Nanobody design against holo-[acyl-carrier-protein] synthase

Target, holo-[acyl-carrier-protein] synthase from Bacillota: MYKIGVDMTTVSRIEKSSEKPNFLAHVFTQRELDAFYHRDKPKFASLAANFAAKEAFSKALGTGIRAFGFNDVEILRDELGAPYFNFYGKAAEIVSLGGYSAQVSLSHEGDTAIAMVLLEKTKNIINL

Starting binder, a nanobody numbered sequentially rather than by an antibody scheme: EVQLVESGGGLVQAGGSLRLSCVASGISIADTLTAWYRQPPGNERDWVATIDGDTTEYADSVKGRFTVSRDNAKNTLYLQMNSLEPEDTATYYCWDKEEMIWGQGTLVTVSS

Predicted complex (target, then binder):
């Protein structure tokens, strides 16, 4: 069984909101922030894509339990630059108990970032 | 220019009730997803409730005790909190998805 969520985020909106105290820290984990600063400025396109991924994950769950904060869902990049999820707290419980594997694809163009999340619920393997 | 302002917090005894308000200015909240979050002392900001059109959703820890509502004429989001427990002690924030903004927060303290 597959579930899909899609969300878009305006890059300039993330940048404007970041001018307010503590906005970035309440929306992104410290590892996300550490990964997406270059010298003295956040990589807002990357952060906007990560935000879209958090929203897309929530959409993919559908009418499921929403018992987690923004920082229970973390998106990083592997050595090849591919996005991947880490889950914490209640989000980790939902993913584990639901038997989900989550994949994410990100893109941005101009002022728009988009994320697509695919949740696959593994079939029950016949007991050995 | 665009802002959300929460109010209605205070000190209340366990079992009591409070109603929080979030007044929006510079935007209309009528057709956007708006939500309440709370940040307990020394902890991260947790989701509490969402209203999106006619749909409402609640965290399990508050379901049955809290009610989110909206008055579009006043451009105001409400959180009715009943049967308060000490664990509900937190700074409560409203969030607007369209503008991606938080309010400044209102403190709720529930004494045992």
């Amino acid at each position: 069984m597959y579930k899909i969520g899609v969300d878009m985020t305006t890059v300039s909106r993330i940048e404007k909101s970041s001018e307010k105290p503590n906005f970035l820290a309440h929306v992104f984990t410290q590892r996300e922030l550490d990964a997406f600063y270059h010298r003295d400025k956040p990589k807002f396109a990357s952060l906007a894509a990560n935000f879209a991924a958090k929203e897309a994950f929530s959409k993919a769950l559908g009418t499921g339990i929403r018992a987690f904060g923004f920082n229970d869902v973390e998106i990083l990049r592997d050595e090849l630059g591919a996005p991947y999820f880490n889950f914490y707290g209640k989000a980790a419980e939902i993913v584990s108990l639901g038997g989900y594997s989550a994949q994410v694809s990100l893109s941005h163009e101009g002022d728009t970032a988009i994320a697509m999340v695919l949740l696959e619920k593994t079939k029950n393997i016949i007991n050995l | 220019e665009v802002q959300l302002v929460e109010s209605g917090g205070g000190l209340v005894q366990a079992g009591g009730s409070l109603r929080l308000s979030c007044v929006a200015s510079g935007i209309s909240i009528a057709d956007t997803l708006t939500a309440w979050y709370r940040q307990p002392p020394g902890n991260e900001r947790d989701w509490v409730a969402t209203i999106d059109g006619d749909t409402t959703e609640y965290a399990d820890s508050v379901k049955g005790r809290f009610t989110v509502s909206r008055d579009n004429a006043k451009n105001t989001l409400y959180l009715q909190m009943n049967s308060l427990e000490p664990e509900d002690t937190a700074t409560y924030y409203c969030w607007d998805k369209e503008e991606m903004i938080w309010g400044q927060g209102t403190l709720v303290t529930v004494s045992s």

All structures and changes in binding described here are computed predictions, not measurements.

Step 1. The first change is D52→E in the binder's CDR2, where the aspartate has no steady contact with the target. This binder is predicted to bind about as strongly as the starting design. The longer glutamate just reaches target G64 and I65, and binder framework residue W47 gains packing on target F68. These additions apparently count for little, and the change is not kept.

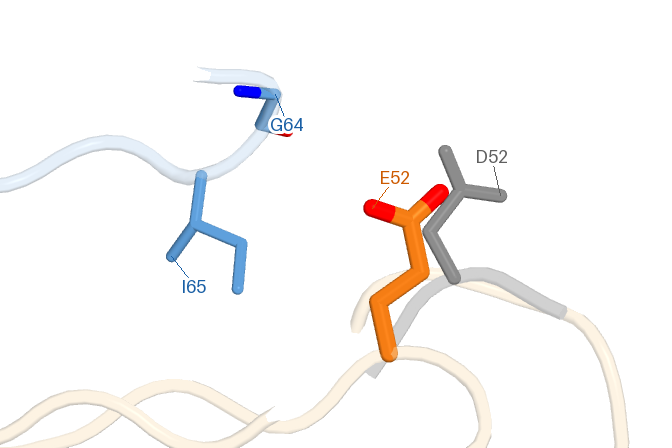
D52→E beside target G64 and I65, with the old side chain in gray, the new one in orange and target residues in blue. Here and below, any dashes link polar atoms that lie close in one sampled model; the discussion ignores those that don't recur across predictions.

Step 2. Three changes come together: L33→E in CDR1, T56→I in CDR2 and E98→R in CDR3. Of the old residues, only E98 has a steady contact, a backbone hydrogen bond to target R13. The predicted call is enhanced binding. E33 lies near the like-charged target E55, I56 grazes target I65, and R98 only brushes R13. Binder T50 gains a hydrogen bond to the backbone of target R66, and W47 packs on target F68. These neighbouring contacts may explain the gain, but no single change can be credited. All three are carried forward.

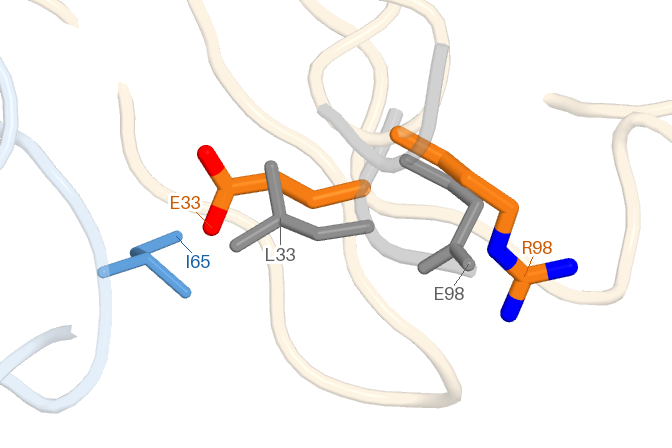
L33→E and E98→R, with target I65.

Step 3. E57→V replaces a CDR2 glutamate that packs on target I65. The result is a predicted improvement on the best design so far. Valine packs on both I65 and A67, a nonpolar patch that probably suits it better than a carboxylate. Binder E33 now forms a salt bridge with target R66, and framework residues Y37 and W47 pack on target G69. CDR3 gives up E99's hydrogen bond to target S17 and M100's packing on target T9. V57 is kept.

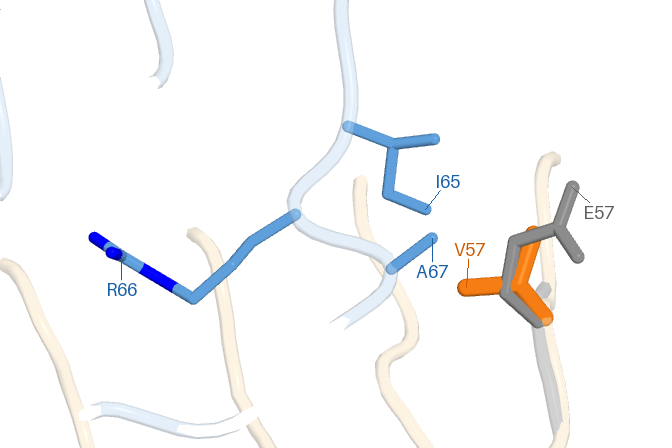
E57→V with target I65, R66 and A67, the old binder laid onto the new pose.

Step 4. E33→S and W95→K are made together. Binder E33 pairs with target R66, while W95 in CDR3 packs on target F23, F51 and F70. Predicted binding worsens sharply, and the variant cannot be placed reliably on the target. Removing a salt bridge and putting a charge among phenylalanines could each be costly, but this step does not separate them. Neither change is kept.

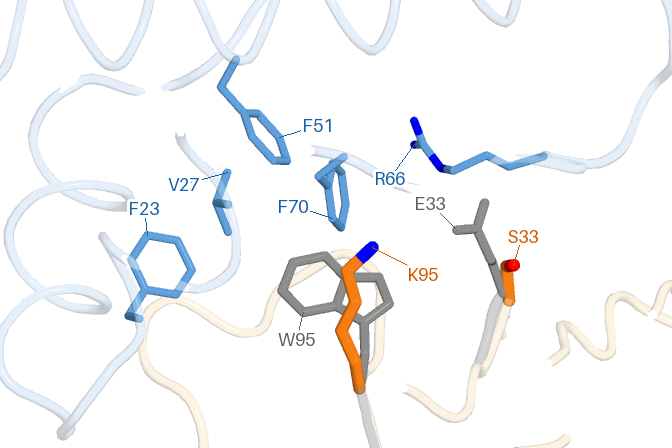
W95→K and E33→S with target F23, F51, R66 and F70, the variant laid onto the earlier pose.

Step 5. E33→L restores the starting residue in place of the glutamate that pairs with target R66. This binder is predicted to bind far more weakly than the best design so far. Leucine makes no steady contact, binder Y37 and W47 leave target G69, and T50 loses its hydrogen bond to R66. The salt bridge seems to hold this whole target loop against the binder, so E33 stays.

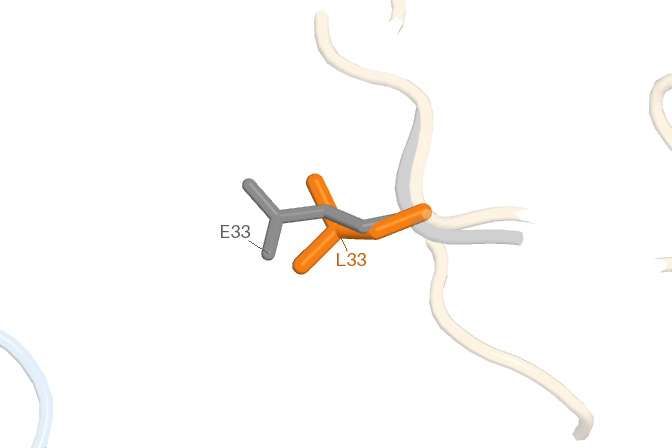
E33→L, the old binder laid onto the new pose.

Step 6. T50→E and I56→Y both alter CDR2. T50 packs on target I65 and hydrogen-bonds to the R66 backbone, while I56 only skims I65. The prediction is greatly reduced binding, with no dependable pose. A larger, charged residue at 50 may fit poorly against the loop, though the tyrosine could also be responsible. Both are dropped.

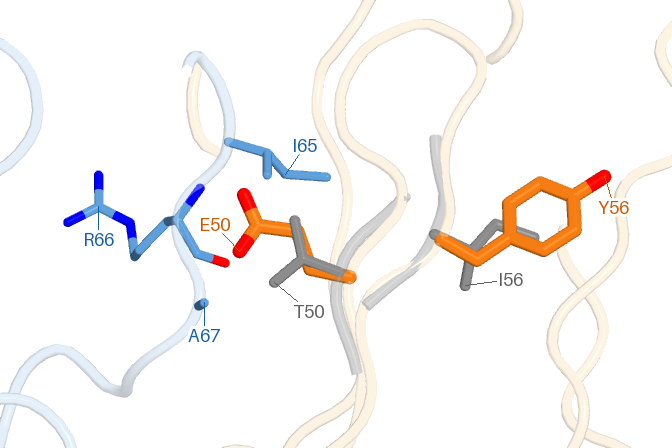
T50→E and I56→Y with target I65, R66 and A67, the variant laid onto the earlier pose.

Step 7. W95→M changes only the tryptophan lying against target F23, F51 and F70. The outcome is a large predicted regression from the best design so far, and the position of the binder becomes uncertain. Methionine is hydrophobic too, so that property alone appears insufficient. The aromatic cluster probably needs a broad, rigid ring, and W95 is retained.

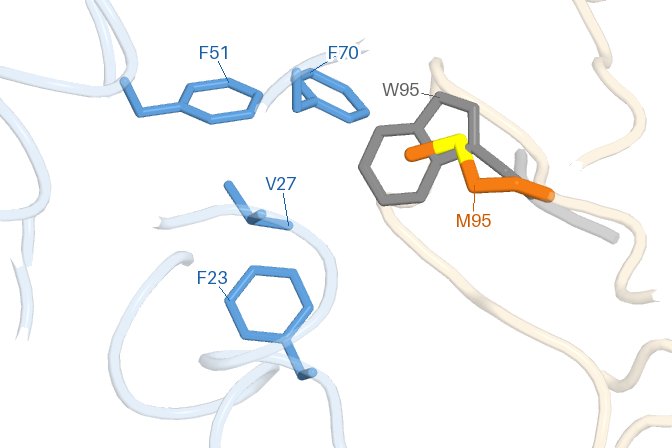
W95→M among target F23, V27, F51 and F70.

Step 8. V57→L enlarges the binder residue resting on target I65 and A67. Modelled binding worsens. Leucine touches the same residues, but binder Y37 and W47 lose their packing on target G69. The extra length may push the loop away from the framework, and valine stays.

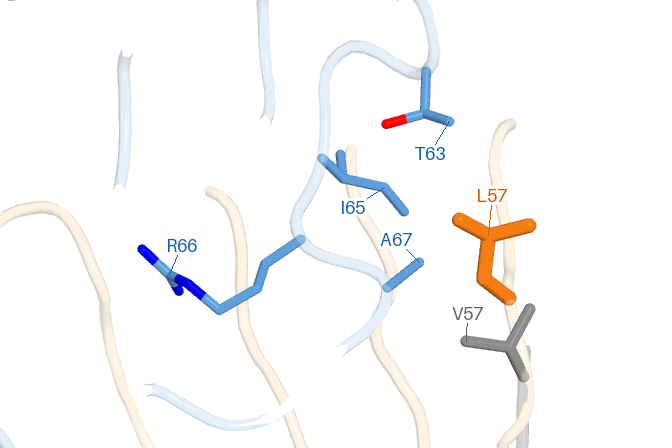
V57→L with target T63, I65, R66 and A67.

Step 9. R98→Y replaces the CDR3 arginine that now makes a backbone hydrogen bond to target R13. This binder is expected to bind far more weakly than the best design so far, and no convincing complex emerges. A backbone bond need not depend on the side chain, so the contacts do not explain the loss. R98 remains.

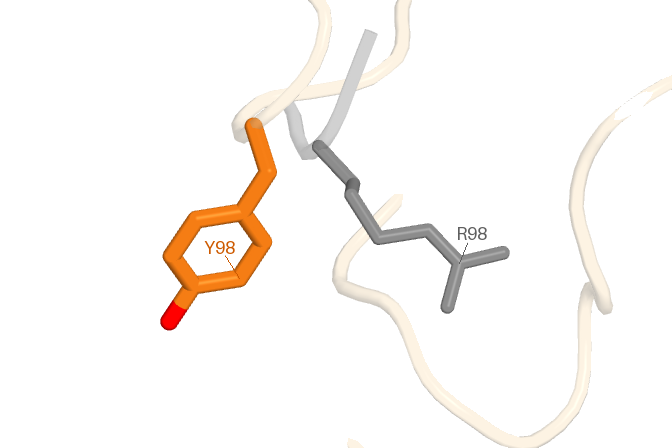
R98→Y, the variant laid onto the earlier pose.

Step 10. E33→R is combined with I51→T in CDR2. E33 is the partner of target R66, and I51 makes only glancing contact with target I65. The predicted call is a steep drop in binding, without a trustworthy pose. Arginine at 33 would face another positive charge, a plausible cause, although I51→T is not tested alone. Both changes are discarded.

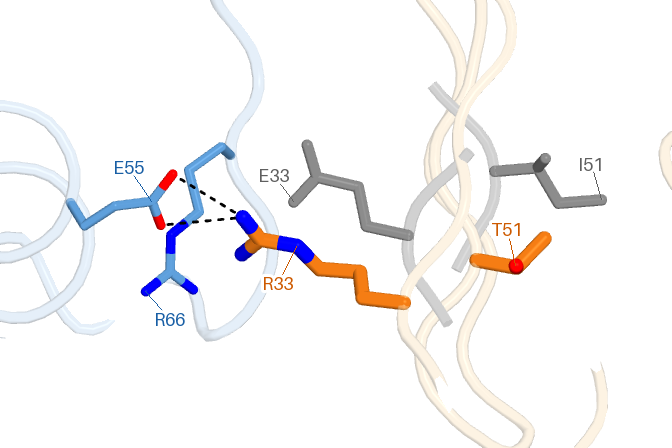
E33→R and I51→T, with target E55 and R66.

Step 11. E33→D, V57→I and M100→I are each conservative changes. E33 pairs with target R66, and V57 rests on target I65 and A67. M100 in CDR3 packs on target R13, I14, F23 and F51, with a backbone hydrogen bond to S17. The variant is a large predicted regression. D33 has no steady contact, I57 loses A67 and I100 loses R13. Binder W47 shifts onto R66, the framework leaves target G69, and T50 loses its hydrogen bond. The pattern resembles step 5, suggesting that aspartate is too short to reach R66, but the other changes may contribute. None is kept.

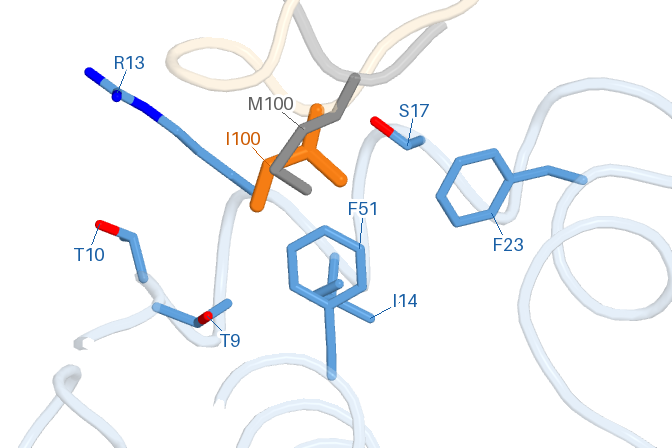
M100→I with target R13, I14, S17, F23 and F51.

Step 12. W95→F puts a smaller aromatic ring in place of the tryptophan that spans target F23, F51 and F70. Predicted binding worsens, though less than with methionine. Phenylalanine keeps only F70. A ring seems to preserve the pose, while the larger indole covers more of the cluster, so W95 stays.

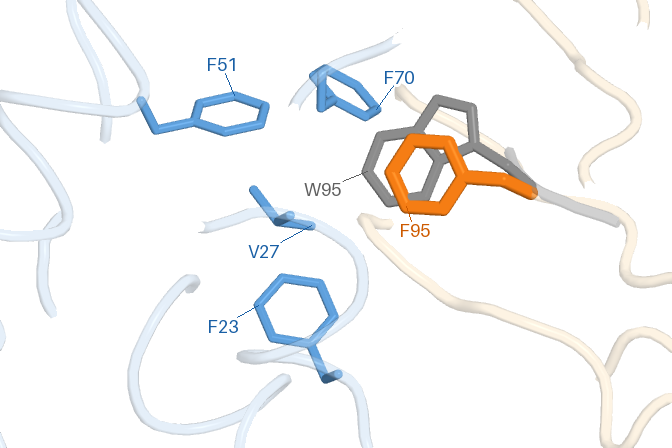
W95→F among target F23, V27, F51 and F70.

Step 13. I51→F and V57→L in CDR2 are joined by I101→M in CDR3. I51 grazes target I65, V57 packs on I65 and A67, and I101 has no steady contact. This binder is predicted to bind more weakly than the best design so far. Neither F51 nor M101 of the binder engages the target, and L57 keeps only I65. The E33 salt bridge and the framework packing on target G69 disappear. Leucine at 57 was unfavourable alone and could account for the result. All three are dropped.

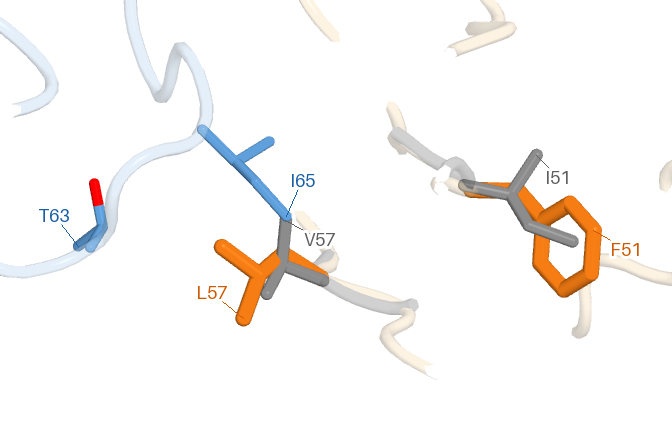
V57→L and I51→F with target T63 and I65, the old binder laid onto the new pose.

Step 14. T50→H replaces the threonine that packs on target I65 and hydrogen-bonds to the R66 backbone. The prediction is much reduced binding. Histidine makes only slight contact with R66. Binder E33 loses its salt bridge, Y37 leaves target G69, and W47 trades target F68 for R66, while M100 regains target T9. The ring is probably too bulky for a site so close to the loop, and T50 is retained.

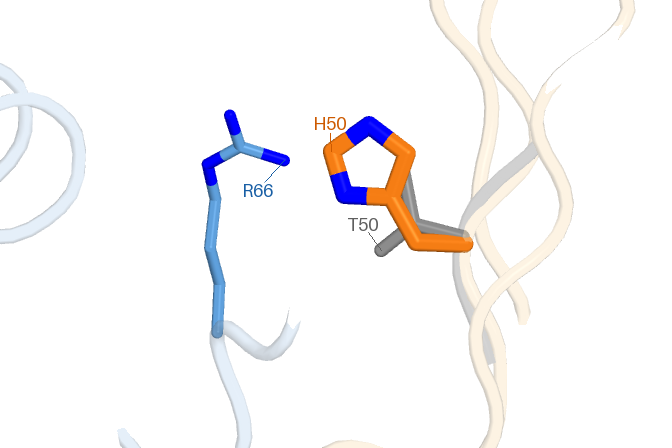
T50→H with target R66, the old binder laid onto the new pose.

Step 15. D52→E returns, this time with T55→N. In the best design so far, both of these CDR2 residues pack on target I65. The pair gives a predicted improvement. E52 still packs on I65, while N55 touches it only lightly, so the contacts offer no clear reason. D52→E was neutral in step 1, but on a different background, which leaves the credit unassigned. Both changes are carried forward.

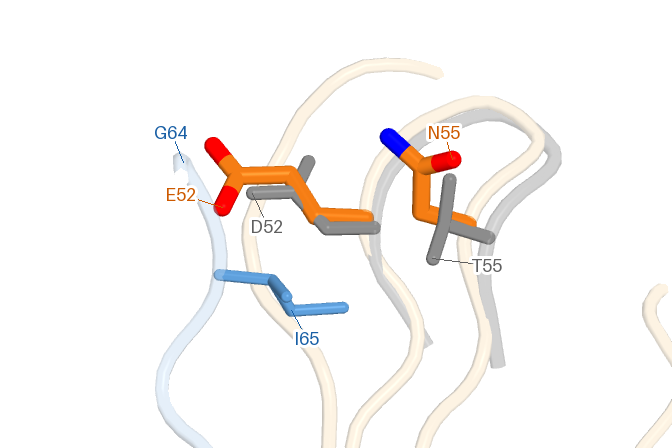
D52→E and T55→N with target G64 and I65.

Step 16. V57→A shrinks the binder side chain lying on target I65 and A67. Predicted binding holds at about the same level. Alanine still touches both, and binder N55 takes over from E52 in packing on I65. The position appears to tolerate less bulk more readily than more. With no gain, valine stays.

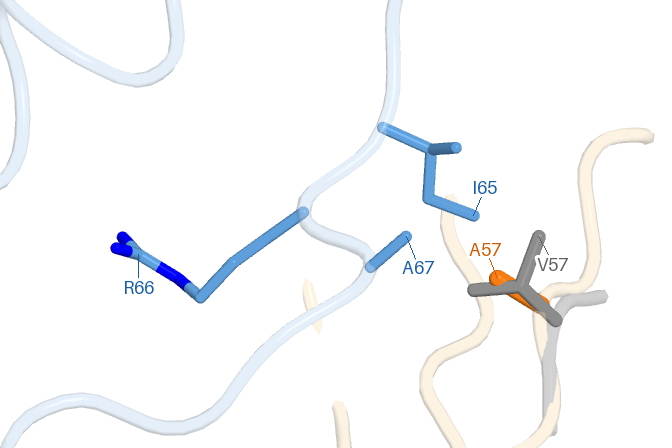
V57→A with target I65, R66 and A67.

Step 17. T50→V, I51→Y and V57→W change CDR2 together. All three old residues touch target I65, I51 only faintly. T50 also bonds to the target's R66 backbone, and V57 packs on its A67. This binder is predicted to bind far more weakly than the best design so far, and its placement is unreliable. Losing the threonine hydroxyl and crowding the loop with large rings are both plausible causes. None of the changes is kept.

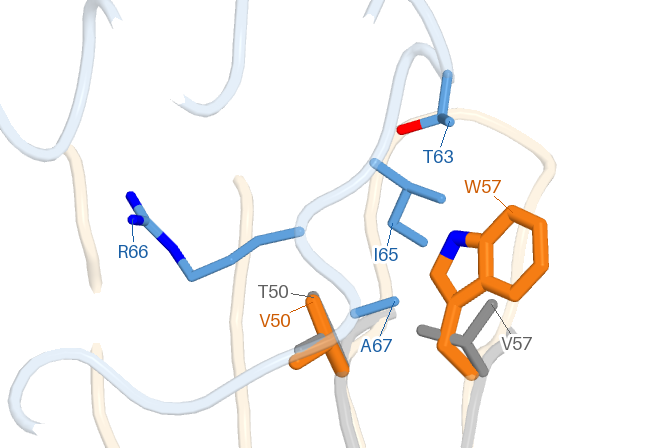
V57→W and T50→V with target T63, I65, R66 and A67, the variant laid onto the earlier pose.

Step 18. T34→N alters a CDR1 residue with no steady target contact. The predicted call is enhanced binding. Asparagine makes no steady contact either, so the interface does not explain the gain. An indirect effect on the neighbouring binder residue E33 is possible but unproven. N34 is carried forward.

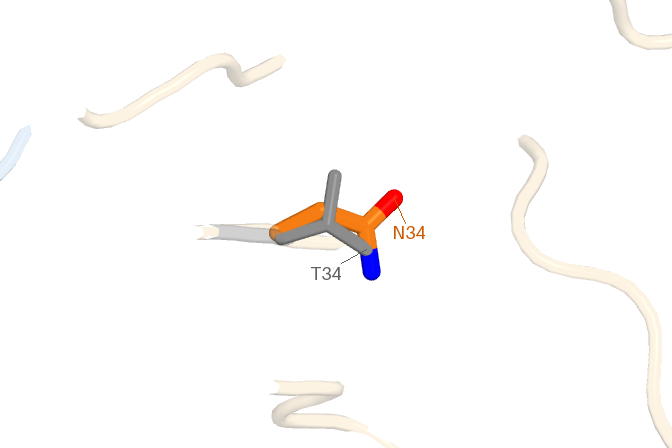
Close-up of T34→N.

Step 19. E52→R in CDR2 and K97→D in CDR3 reverse two charges. E52 packs on target I65, while K97 forms a salt bridge with target E55 and lies near the like-charged R66. The result is a predicted regression from the best design so far. R52 still packs on I65, and D97 now pairs with R66 but sits close to E55. Binder E33 loses its packing on R66, and M100 leaves target F23. D97 may compete with E33 for the arginine, although R52 could share the blame. Neither change is kept.

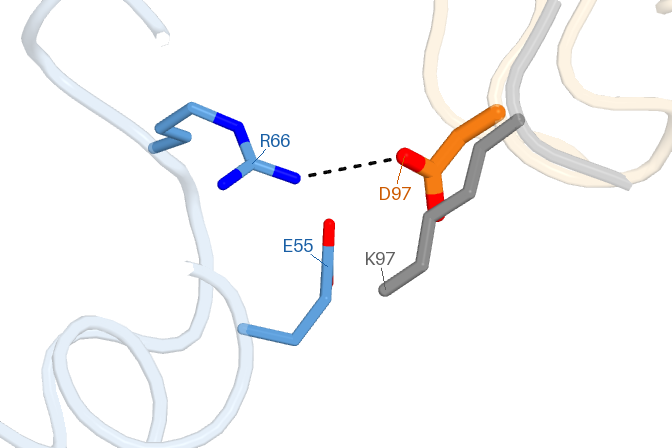
K97→D with target E55 and R66.

The best design overall comes from step 18. It carries L33→E, T34→N, D52→E, T55→N, T56→I, E57→V and E98→R, and is predicted to bind far better than the start, with a confidently modelled interface.

Final binder: EVQLVESGGGLVQAGGSLRLSCVASGISIADTENAWYRQPPGNERDWVATIEGDNIVYADSVKGRFTVSRDNAKNTLYLQMNSLEPEDTATYYCWDKREMIWGQGTLVTVSS

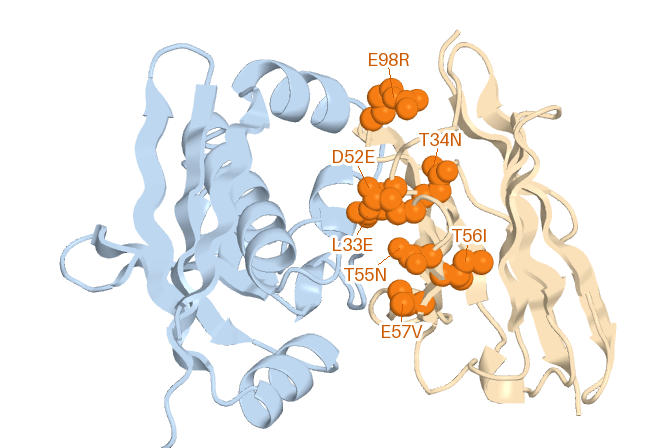
The final complex, with the target in pale blue, the binder in pale orange and side chains that differ from the start as orange spheres.

The predictions favor a binder that holds the target's I65–G69 loop closely. This calls for glutamate at binder position 33 to pair with target R66, threonine at 50 to bond to the loop's backbone, and a small nonpolar residue, valine or alanine, at 57 against target I65 and A67. Framework residues Y37 and W47 complete the packing along target A67–F70.

On the target's aromatic surface, the predictions favor tryptophan at binder position 95, which meets F23 and F70 in the final model. Binder M100 and W102 add hydrophobic packing nearby, R45 bonds to target H26, and K97 pairs with target E55, though none of these is tested alone. Arginine is favored over tyrosine at binder position 98, and asparagine over threonine at 34, for reasons the contacts do not reveal. The changes to avoid in the binder are loss of the glutamate at 33, added bulk at 50 or 57, and a smaller or nonaromatic side chain at 95.